Side-chain swaps in a minibinder against a MobB domain protein

The target is the molybdopterin-guanine dinucleotide biosynthesis protein B (MobB) domain-containing protein from a Thermoproteota archaeon.

Target sequence: MLVVSVSGPRGGGKTEVVVAIIRALISRGYRVAAAKKVLKDSIVREKPDTDAGRMEDSGAGTVAMVGRRRSRVTMALAPKTLEELLELLSAGRRVPPDAAVLEGFEHLVKDRPDVIKLVAAHGERDARAHLRGLADPVLGVCVREPVSSQLFTDSGSPVEVFTFDDLKTLAARVVEEAKRLRMLP

Starting binder sequence: SEKEKKEILKIFDIFFDLLIEKGIITEENKKKFLAEIEEMAEDFDDDSDSNNVMVSNIIKDHPEDFKGSKEEVMAEGHDFLDEYFDEKEKQ

In silico complex, binder last:
Amino acid sequence: MLVVSVSGPRGGGKTEVVVAIIRALISRGYRVAAAKKVLKDSIVREKPDTDAGRMEDSGAGTVAMVGRRRSRVTMALAPKTLEELLELLSAGRRVPPDAAVLEGFEHLVKDRPDVIKLVAAHGERDARAHLRGLADPVLGVCVREPVSSQLFTDSGSPVEVFTFDDLKTLAARVVEEAKRLRMLP
Amino acid sequence: SEKEKKEILKIFDIFFDLLIEKGIITEENKKKFLAEIEEMAEDFDDDSDSNNVMVSNIIKDHPEDFKGSKEEVMAEGHDFLDEYFDEKEKQ
Repeated sequence: MLVVSVSGPRGGGKTEVVVAIIRALISRGYRVAAAKKVLKDSIVREKPDTDAGRMEDSGAGTVAMVGRRRSRVTMALAPKTLEELLELLSAGRRVPPDAAVLEGFEHLVKDRPDVIKLVAAHGERDARAHLRGLADPVLGVCVREPVSSQLFTDSGSPVEVFTFDDLKTLAARVVEEAKRLRMLP
Repeated sequence: SEKEKKEILKIFDIFFDLLIEKGIITEENKKKFLAEIEEMAEDFDDDSDSNNVMVSNIIKDHPEDFKGSKEEVMAEGHDFLDEYFDEKEKQ
């Protein structure tokens, strides 16, 4: 199973990179799950005074709203490990996903050799700051402003630099690296 | 921003006082670490994930200054930040 994480500051383009990776995986026939770390529980709670909100406020630990072709599930659950997060992303699926694409979750993945790390950043300074502490494999950084210096991981490995005009190339490189590392067939 | 930097410094002032109370670091350590956090904060957001990364960076740079394992100090940071941001959301 491929796990890829995109870290970086607000406005650095994490979502743009995540979406490009999802599109590349889907176009190649892979099953994809995605997760985003949010700052406030109010973003993920059901709205008060709705049917689902009343069920959740009454103490239901799981509330599902089931439509003809889609479901939405809210859980009183906070994954504390990568394994718990991946289990959540596989829930309700007969066939598990081939890949999980994570926006954030740096604290769960930064030391993991079984996760491909990417950074989305404004420029060289915040790219360096967010590369710090990431264990290999670090595939690269995607920056809004040009980088004039060679960037390196903590282990001294050179880091490939992409721009937001290169997102298809970046996404293809994620798939290539995942296959090389035997994270995808 | 300067506002986010101020909030980050406030969070770490409280956190490092907690570590001093537990005997994990000294007042001298706190002064040094806050100066480093102030510099780091220029490149980080005021959120739980970013603050955990800054904790990890301080520990990596100064492993000899912490009493306890890296894992134990990181766990203290995670617990503190979870509680801090939970309380802030209630306000």

All structures and binding outcomes described here come from computation, and none has been measured.

The first variant puts glutamate in place of Asp45, in a binder loop. Its parent, meaning the best design so far, is the starting sequence, which has no reliable placement on the target, so no contacts can be assigned to Asp45. The swap is predicted to impair binding and is dropped. The variant cannot be placed either, leaving the cost of the longer acid unexplained.

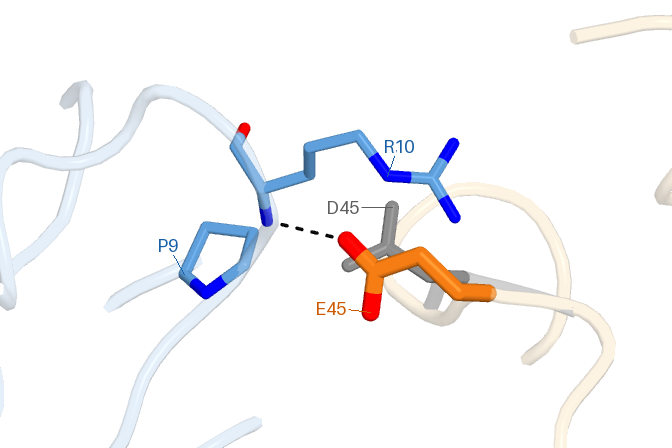
Glutamate (orange) in place of binder Asp45 (gray), with target Pro9 and Arg10 (blue). Dashes in these pictures mark polar contacts in a single prediction; the text follows the consensus of the predictions, so the two can differ.

Next comes histidine in place of Asn57, in the binder's third helix, where the partners are equally unknown. Predicted binding stays about the same, and the parent is retained. Trading an amide for an imidazole ring does not settle how the proteins meet.

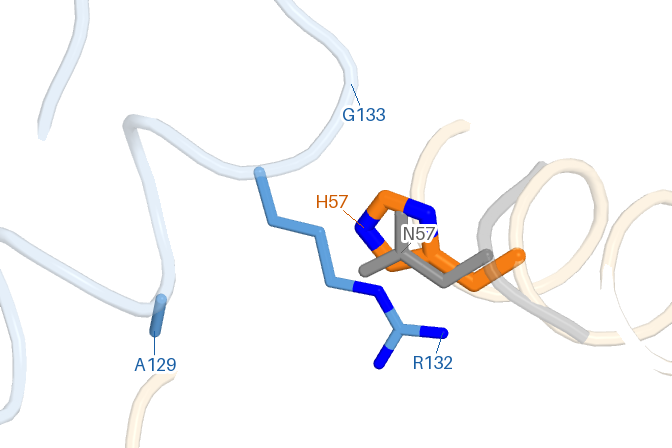
Histidine in place of binder Asn57, with target Ala129, Arg132 and Gly133.

Back in the binder loop, tryptophan goes in place of Asp45, still without defined contacts. The modelled interface deteriorates. A small acid has become a bulky aromatic, but with the docking uncertain, neither size nor lost charge can be singled out.

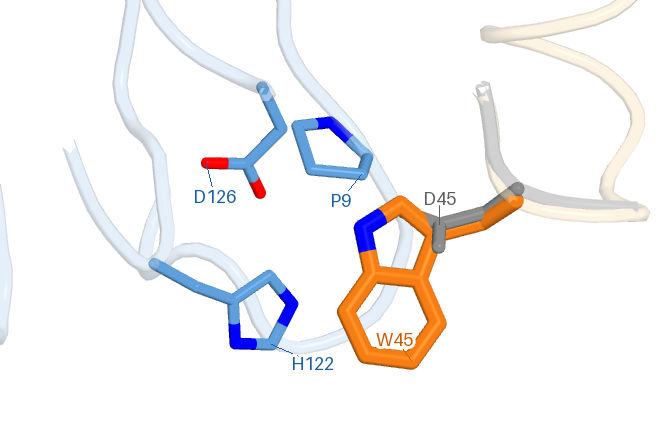
Tryptophan in place of binder Asp45, with the parent overlaid on the variant's pose and target Pro9, His122 and Asp126 shown.

Valine in place of Asp61 changes a residue of the binder's third helix that has no assignable partner. This is predicted to impair binding. No dependable contacts explain it, though a beta-branched, nonpolar side chain may be a poor fit for this helical site.

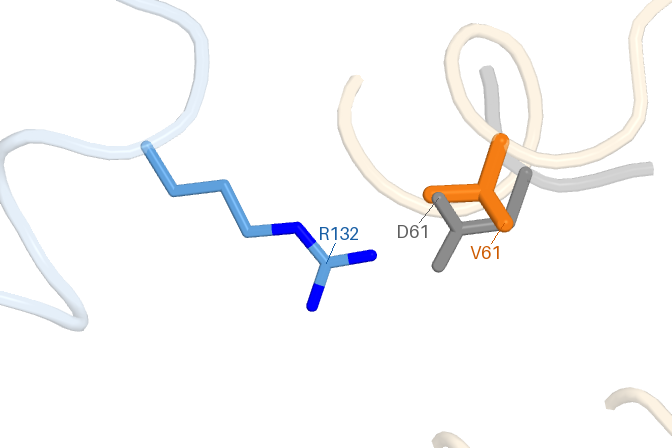
Valine in place of binder Asp61, with target Arg132.

A combined variant puts glutamate in place of Asp43 in the binder's second helix, asparagine in place of Phe44 and serine in place of Asp47 in the loop, and histidine in place of Asn57. None of the old residues has trustworthy contacts. The modelled interface deteriorates. The placement remains unresolved, and since His57 alone made little difference, suspicion falls on the other swaps as a group.

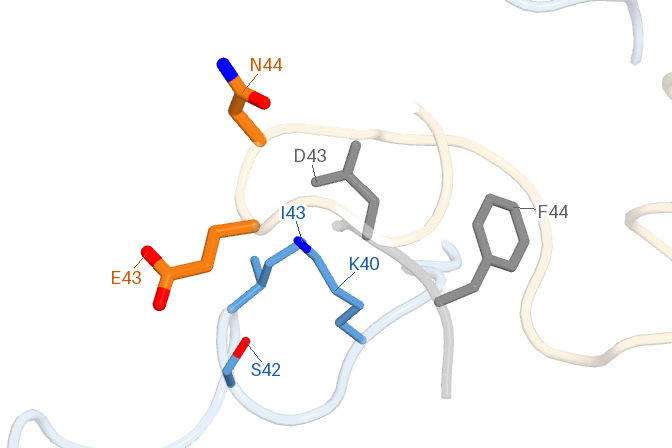
Glutamate and asparagine in place of binder Asp43 and Phe44, with the parent overlaid on the variant's pose and target Lys40, Ser42 and Ile43 shown.

Serine is then tried in place of binder Asp45, whose surroundings remain undefined. The swap is predicted to impair binding, and no clear docking emerges. A longer acid, a large aromatic and a small polar residue have all fared worse here, which suggests that aspartate's charge and length both matter.

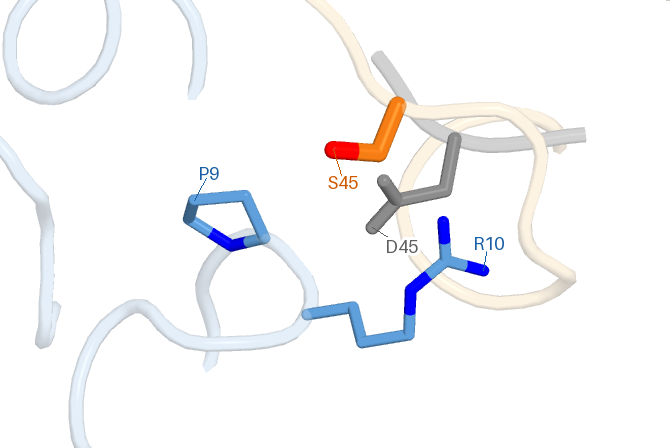
Serine in place of binder Asp45, with target Pro9 and Arg10.

The next variant has phenylalanine in place of Asp43, at the end of the binder's second helix, with no known partners in the parent. The modelled interface improves greatly, and this variant becomes the parent. The binder now takes a well-defined position: Phe43 lies against target Arg125, Asp126 and Ala129, with a backbone hydrogen bond to target His130. The ring probably suits the nonpolar surface offered by the alanine methyl and the carbon stems of its charged neighbors. An aspartate there would be costly to strip of water and could be repelled by target Asp126.

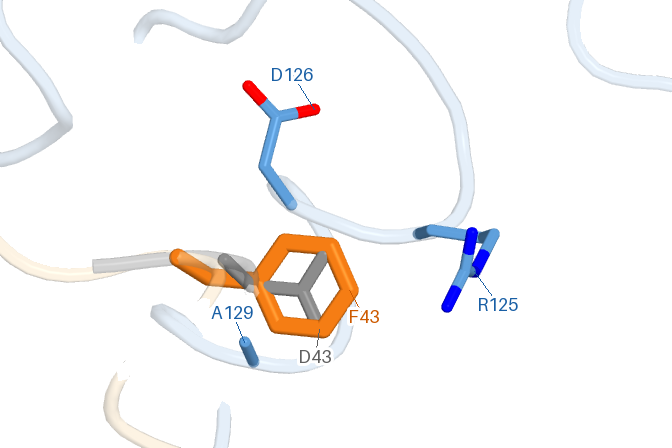
Phenylalanine in place of binder Asp43, with target Arg125, Asp126 and Ala129.

In the binder's fourth helix, glutamate goes in place of Ala75, which makes no lasting contact with the target. The modelled interface is essentially unchanged, so alanine stays. The glutamate finds no partner either, which is probably why the added charge matters little.

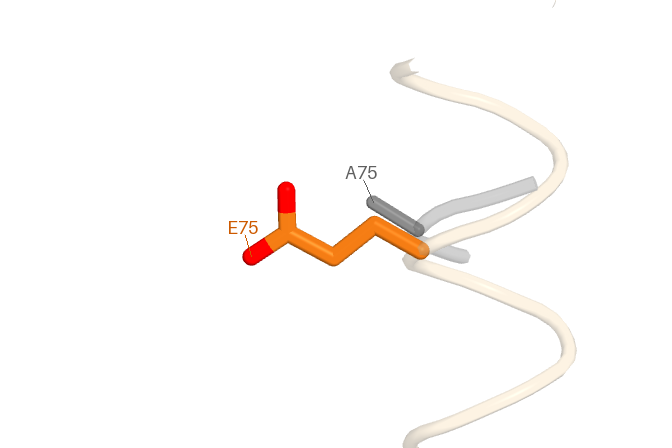
Glutamate in place of binder Ala75, with no target residue near enough to show.

Three binder swaps follow together: phenylalanine in place of Asn57, valine in place of His78 and methionine in place of Glu89. Asn57 rests against target Arg132. In the fourth helix, His78 has no consistent partner, while Glu89 touches target Asp41 and hydrogen bonds to its backbone despite their shared charge. The combination is predicted to impair binding severely. The binder loses its defined position. Removing the Glu89 hydrogen bond may contribute, but the swaps cannot be separated.

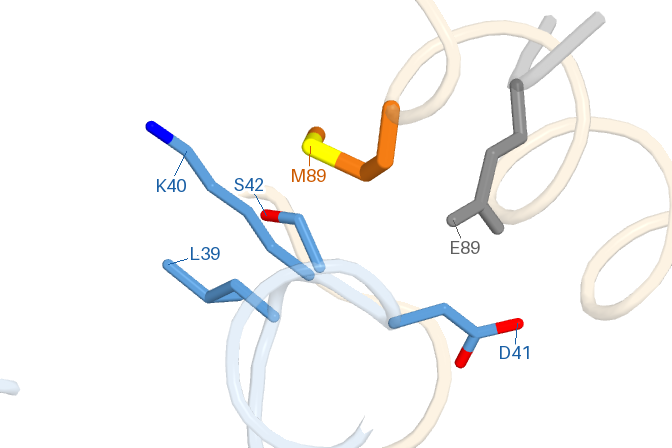
Methionine in place of binder Glu89, with target Leu39, Lys40, Asp41 and Ser42.

Now leucine goes in place of binder Asn57, the neighbor of target Arg132. The modelled interface improves, and Leu57 is carried forward. Leucine lies against the same arginine, while binder Ser56 loses its packing against target Lys110. Arginine has a hydrocarbon stretch beneath its charged tip, and leucine plausibly covers that better than a polar amide does.

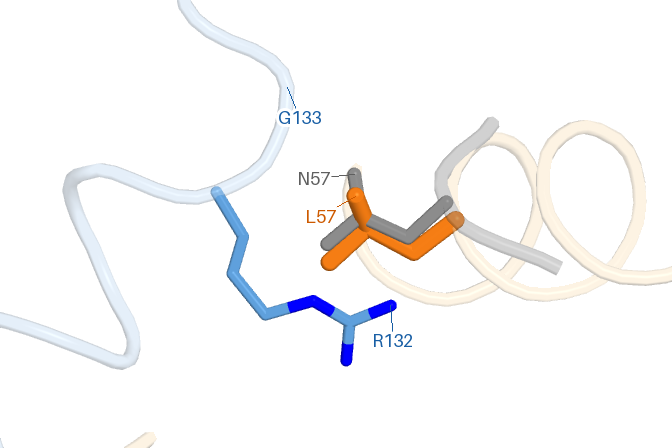
Leucine in place of binder Asn57, with target Arg132 and Gly133.

The same exchange is made earlier in the third helix, with leucine in place of binder Asn52, which touches target His107. Predicted binding holds about level, and the swap is not kept. Leu52 maintains the histidine contact. Elsewhere, binder Asp45 reaches target Pro9, binder Lys70 forms a salt bridge with target Asp111, and binder Asp49 is no longer close to the like charge of target Glu106. These shifts look helpful, yet bring no evident net gain.

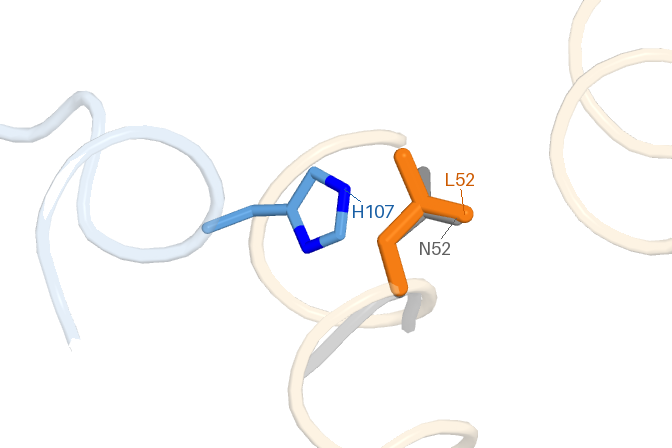
Leucine in place of binder Asn52, with target His107.

Another variant puts glutamate in place of Asp45, tyrosine in place of Asp49 and asparagine in place of Asp61. Binder Asp45 lies against target Arg10, forming a salt bridge and a hydrogen bond to its backbone. Binder Asp49, early in the third helix, nestles among target Lys37, Phe105 and His107, hydrogen bonding to His107 and to the backbone of the like-charged Glu106. Binder Asp61 forms a salt bridge with target Arg132. With these swaps the modelled interface deteriorates sharply. No reliable docking survives. Tyrosine may be too large for its polar niche, and asparagine cannot form a salt bridge, but the blame cannot be apportioned.

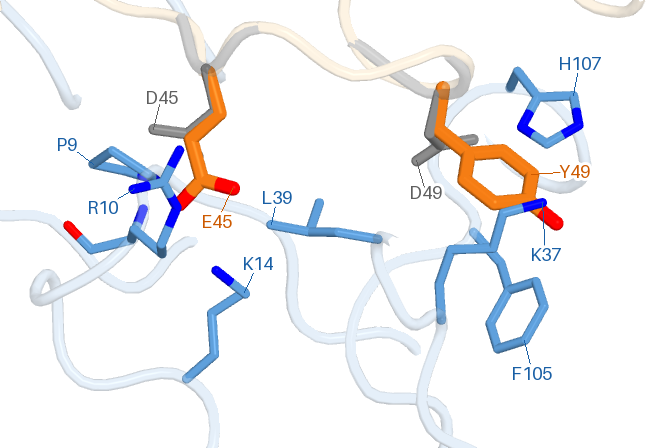
Tyrosine and glutamate in place of binder Asp49 and Asp45, overlaid on the parent's pose, with target Pro9, Arg10, Lys14, Lys37, Leu39, Phe105 and His107.

The binder next receives valine in place of Leu9, lysine in place of Glu27, leucine in place of Asn52 and aspartate in place of Ser56. Leu9 and Glu27, in the first and second helices, have no regular target contact. Asn52 touches target His107, and Ser56 only grazes target Lys110. The set is predicted to improve binding, and all four swaps enter the parent.

Asp56 now lies against target Lys110 and forms a salt bridge with it, though it also sits near the negative target Asp111. Binder Lys60 switches its salt bridge from target Asp154 to Asp111, coming near the positive target Lys110. Leu52 keeps the histidine contact, the earlier shifts at binder Asp45 and Asp49 recur, and Val9 and Lys27 gain no partners. Since Leu52 alone was neutral, the new charge pairing is the likeliest explanation, although no variant isolates it.

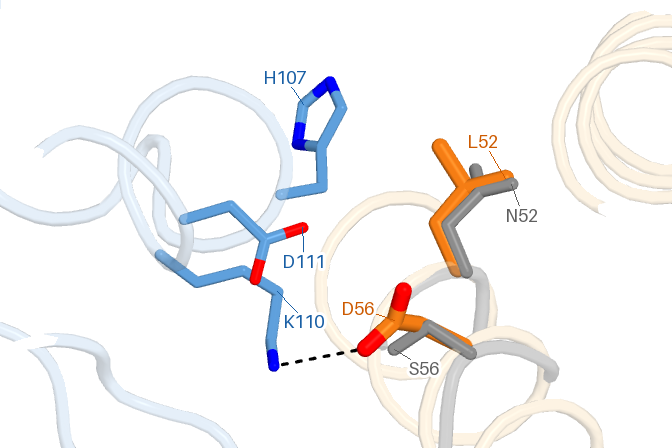
Aspartate and leucine in place of binder Ser56 and Asn52, with target His107, Lys110 and Asp111.

Lysine in place of Ile14 alters a site in the binder's first helix with no persistent target contact. There is little change in predicted binding, and isoleucine is retained. The lysine does not engage the target either, consistent with a position outside the interface.

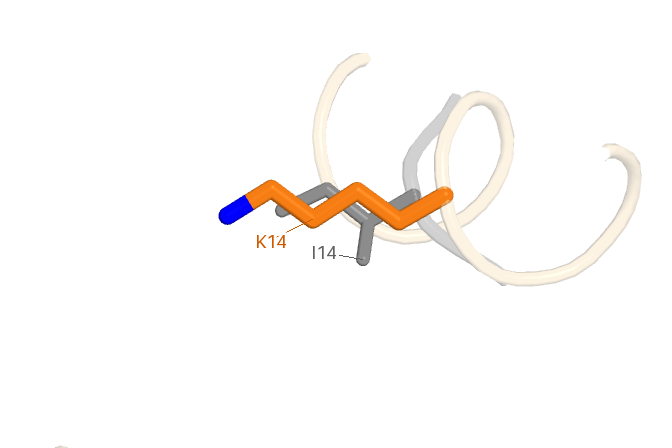
Lysine in place of binder Ile14, with no target residue close enough to draw.

The following variant has tyrosine in place of Phe43, proline in place of Asp45, phenylalanine in place of Leu57 and methionine in place of Glu89. In the parent, Phe43 covers target Arg125, Asp126 and Ala129, Asp45 engages target Pro9 and Arg10, and Leu57 meets target Arg132. Glu89 touches target Lys40 and Asp41 and hydrogen bonds to the backbone of target Asp41 and Ser42. A large deterioration of the modelled interface results.

Tyr43 preserves the old contacts and adds a hydrogen bond to target Arg125, but binder Glu42 loses its salt bridge to that arginine. Phe57 still meets target Arg132, and binder Asp49 gains a hydrogen bond to the backbone of target Phe105. Pro45, however, merely brushes target Pro9, Arg10 and His130, and Met89 retains only the contact with target Lys40. The lost polar interactions probably outweigh the gains, as neither proline nor methionine can stand in for a carboxylate.

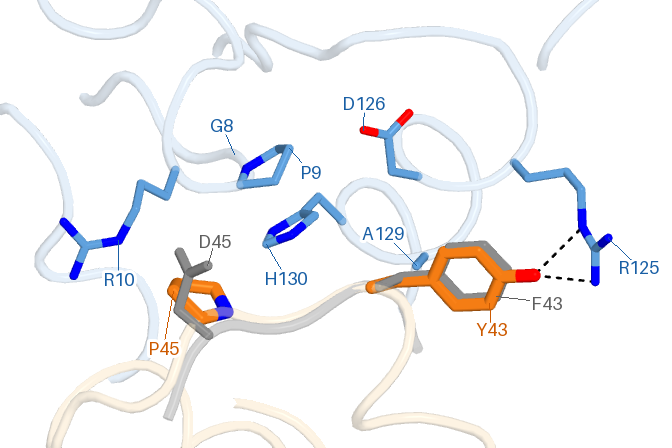
Tyrosine and proline in place of binder Phe43 and Asp45, with target Gly8, Pro9, Arg10, Arg125, Asp126, Ala129 and His130.

Along the binder's third helix, leucine goes in place of Asp49, glutamine in place of Leu57 and glutamate in place of Asp61. Asp49 touches target Lys37 and hydrogen bonds to target His107, while Leu57 and Asp61 hold target Arg132 by packing and a salt bridge, respectively. These swaps are predicted to impair binding greatly. The binder can no longer be placed with confidence. Both variants that replace Asp49 end this way, hinting that it matters, but both also replace Asp61.

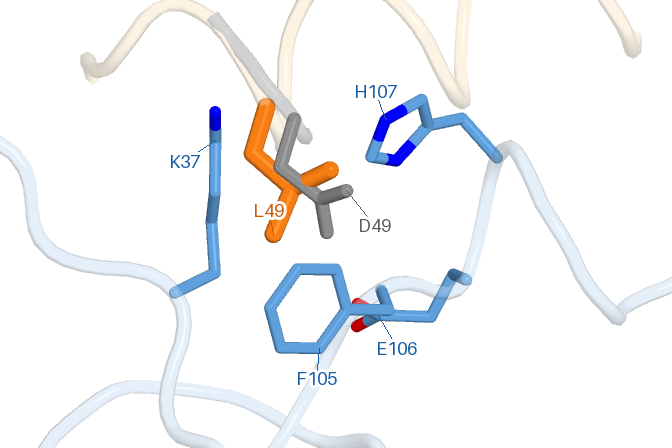
Leucine in place of binder Asp49, with target Lys37, Phe105, Glu106 and His107.

Another combination puts proline in place of Asp46 in the binder loop, glutamine in place of Ser48 in the third helix and methionine in place of Gly77 in the fourth. None of the old residues contacts the target consistently. The modelled interface improves, and all three swaps are kept. Gln48 hydrogen bonds to target Lys37, while Pro46 and Met77 have no regular partners. Binder Asp49 stops touching that lysine and gains hydrogen bonds to the backbone of target Phe105, Glu106 and His107, and binder Asp45 leaves target Pro9. Glutamine's longer reach may help, as may a stiffer loop or a helix relieved of glycine, but the credit belongs to the set.

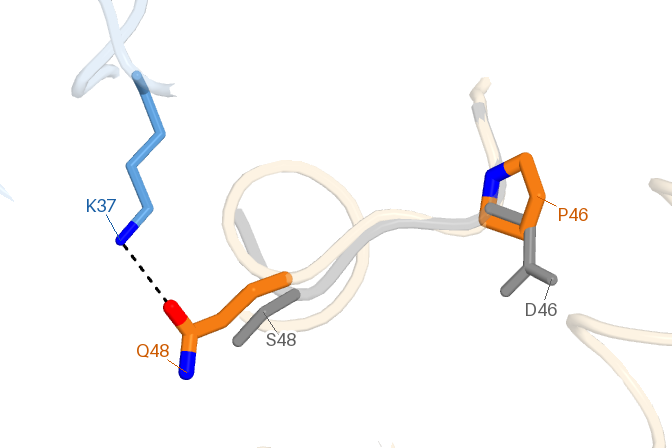
Glutamine and proline in place of binder Ser48 and Asp46, with target Lys37.

This variant is the best overall, with a confidently modelled interface and predicted binding far better than at the start. It carries Val9, Lys27, Phe43, Pro46, Gln48, Leu52, Asp56, Leu57 and Met77.

Final binder sequence: SEKEKKEIVKIFDIFFDLLIEKGIITKENKKKFLAEIEEMAEFFDPDQDSNLVMVDLIIKDHPEDFKGSKEEVMAEMHDFLDEYFDEKEKQ

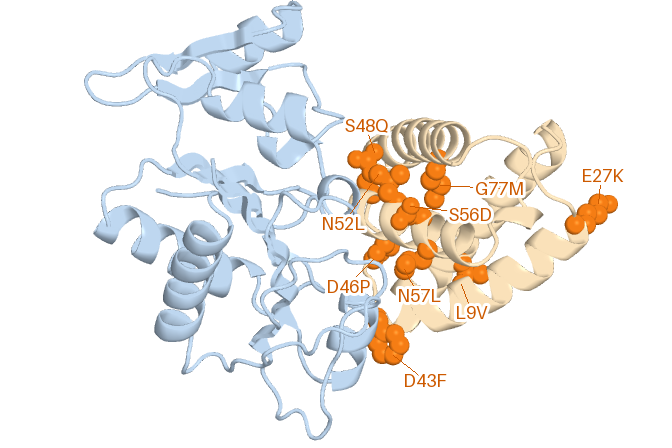
The final complex, with the target in pale blue, the binder in pale orange and side chains that differ from the start as orange spheres.

The predictions favor a binder with phenylalanine at position 43, against the target helix bearing Arg125, Asp126 and Ala129, and leucine at 57, against target Arg132. These are the gains traced to single swaps. Binder Phe44 extends the nonpolar contact over target Ala129 and His130, and binder Leu52 and Val53 cover target His107.

Around these, the favored designs have acids with specific partners: Asp45 for target Arg10, Asp49 for the target backbone from Phe105 to His107, Asp61 for target Arg132, and Glu89 for the backbone of target Asp41 and Ser42. With support only from combined swaps, the predictions also favor Gln48 reaching target Lys37, and Asp56 with Lys60 opposite target Lys110 and Asp111.

They disfavor aspartate at binder position 43 and every tested replacement of Asp45 or Asp61, and they caution against replacing Asp49 or Glu89, although much of that evidence comes from grouped swaps. Charges added away from the interface, as at binder positions 14 and 75, offer no predicted benefit.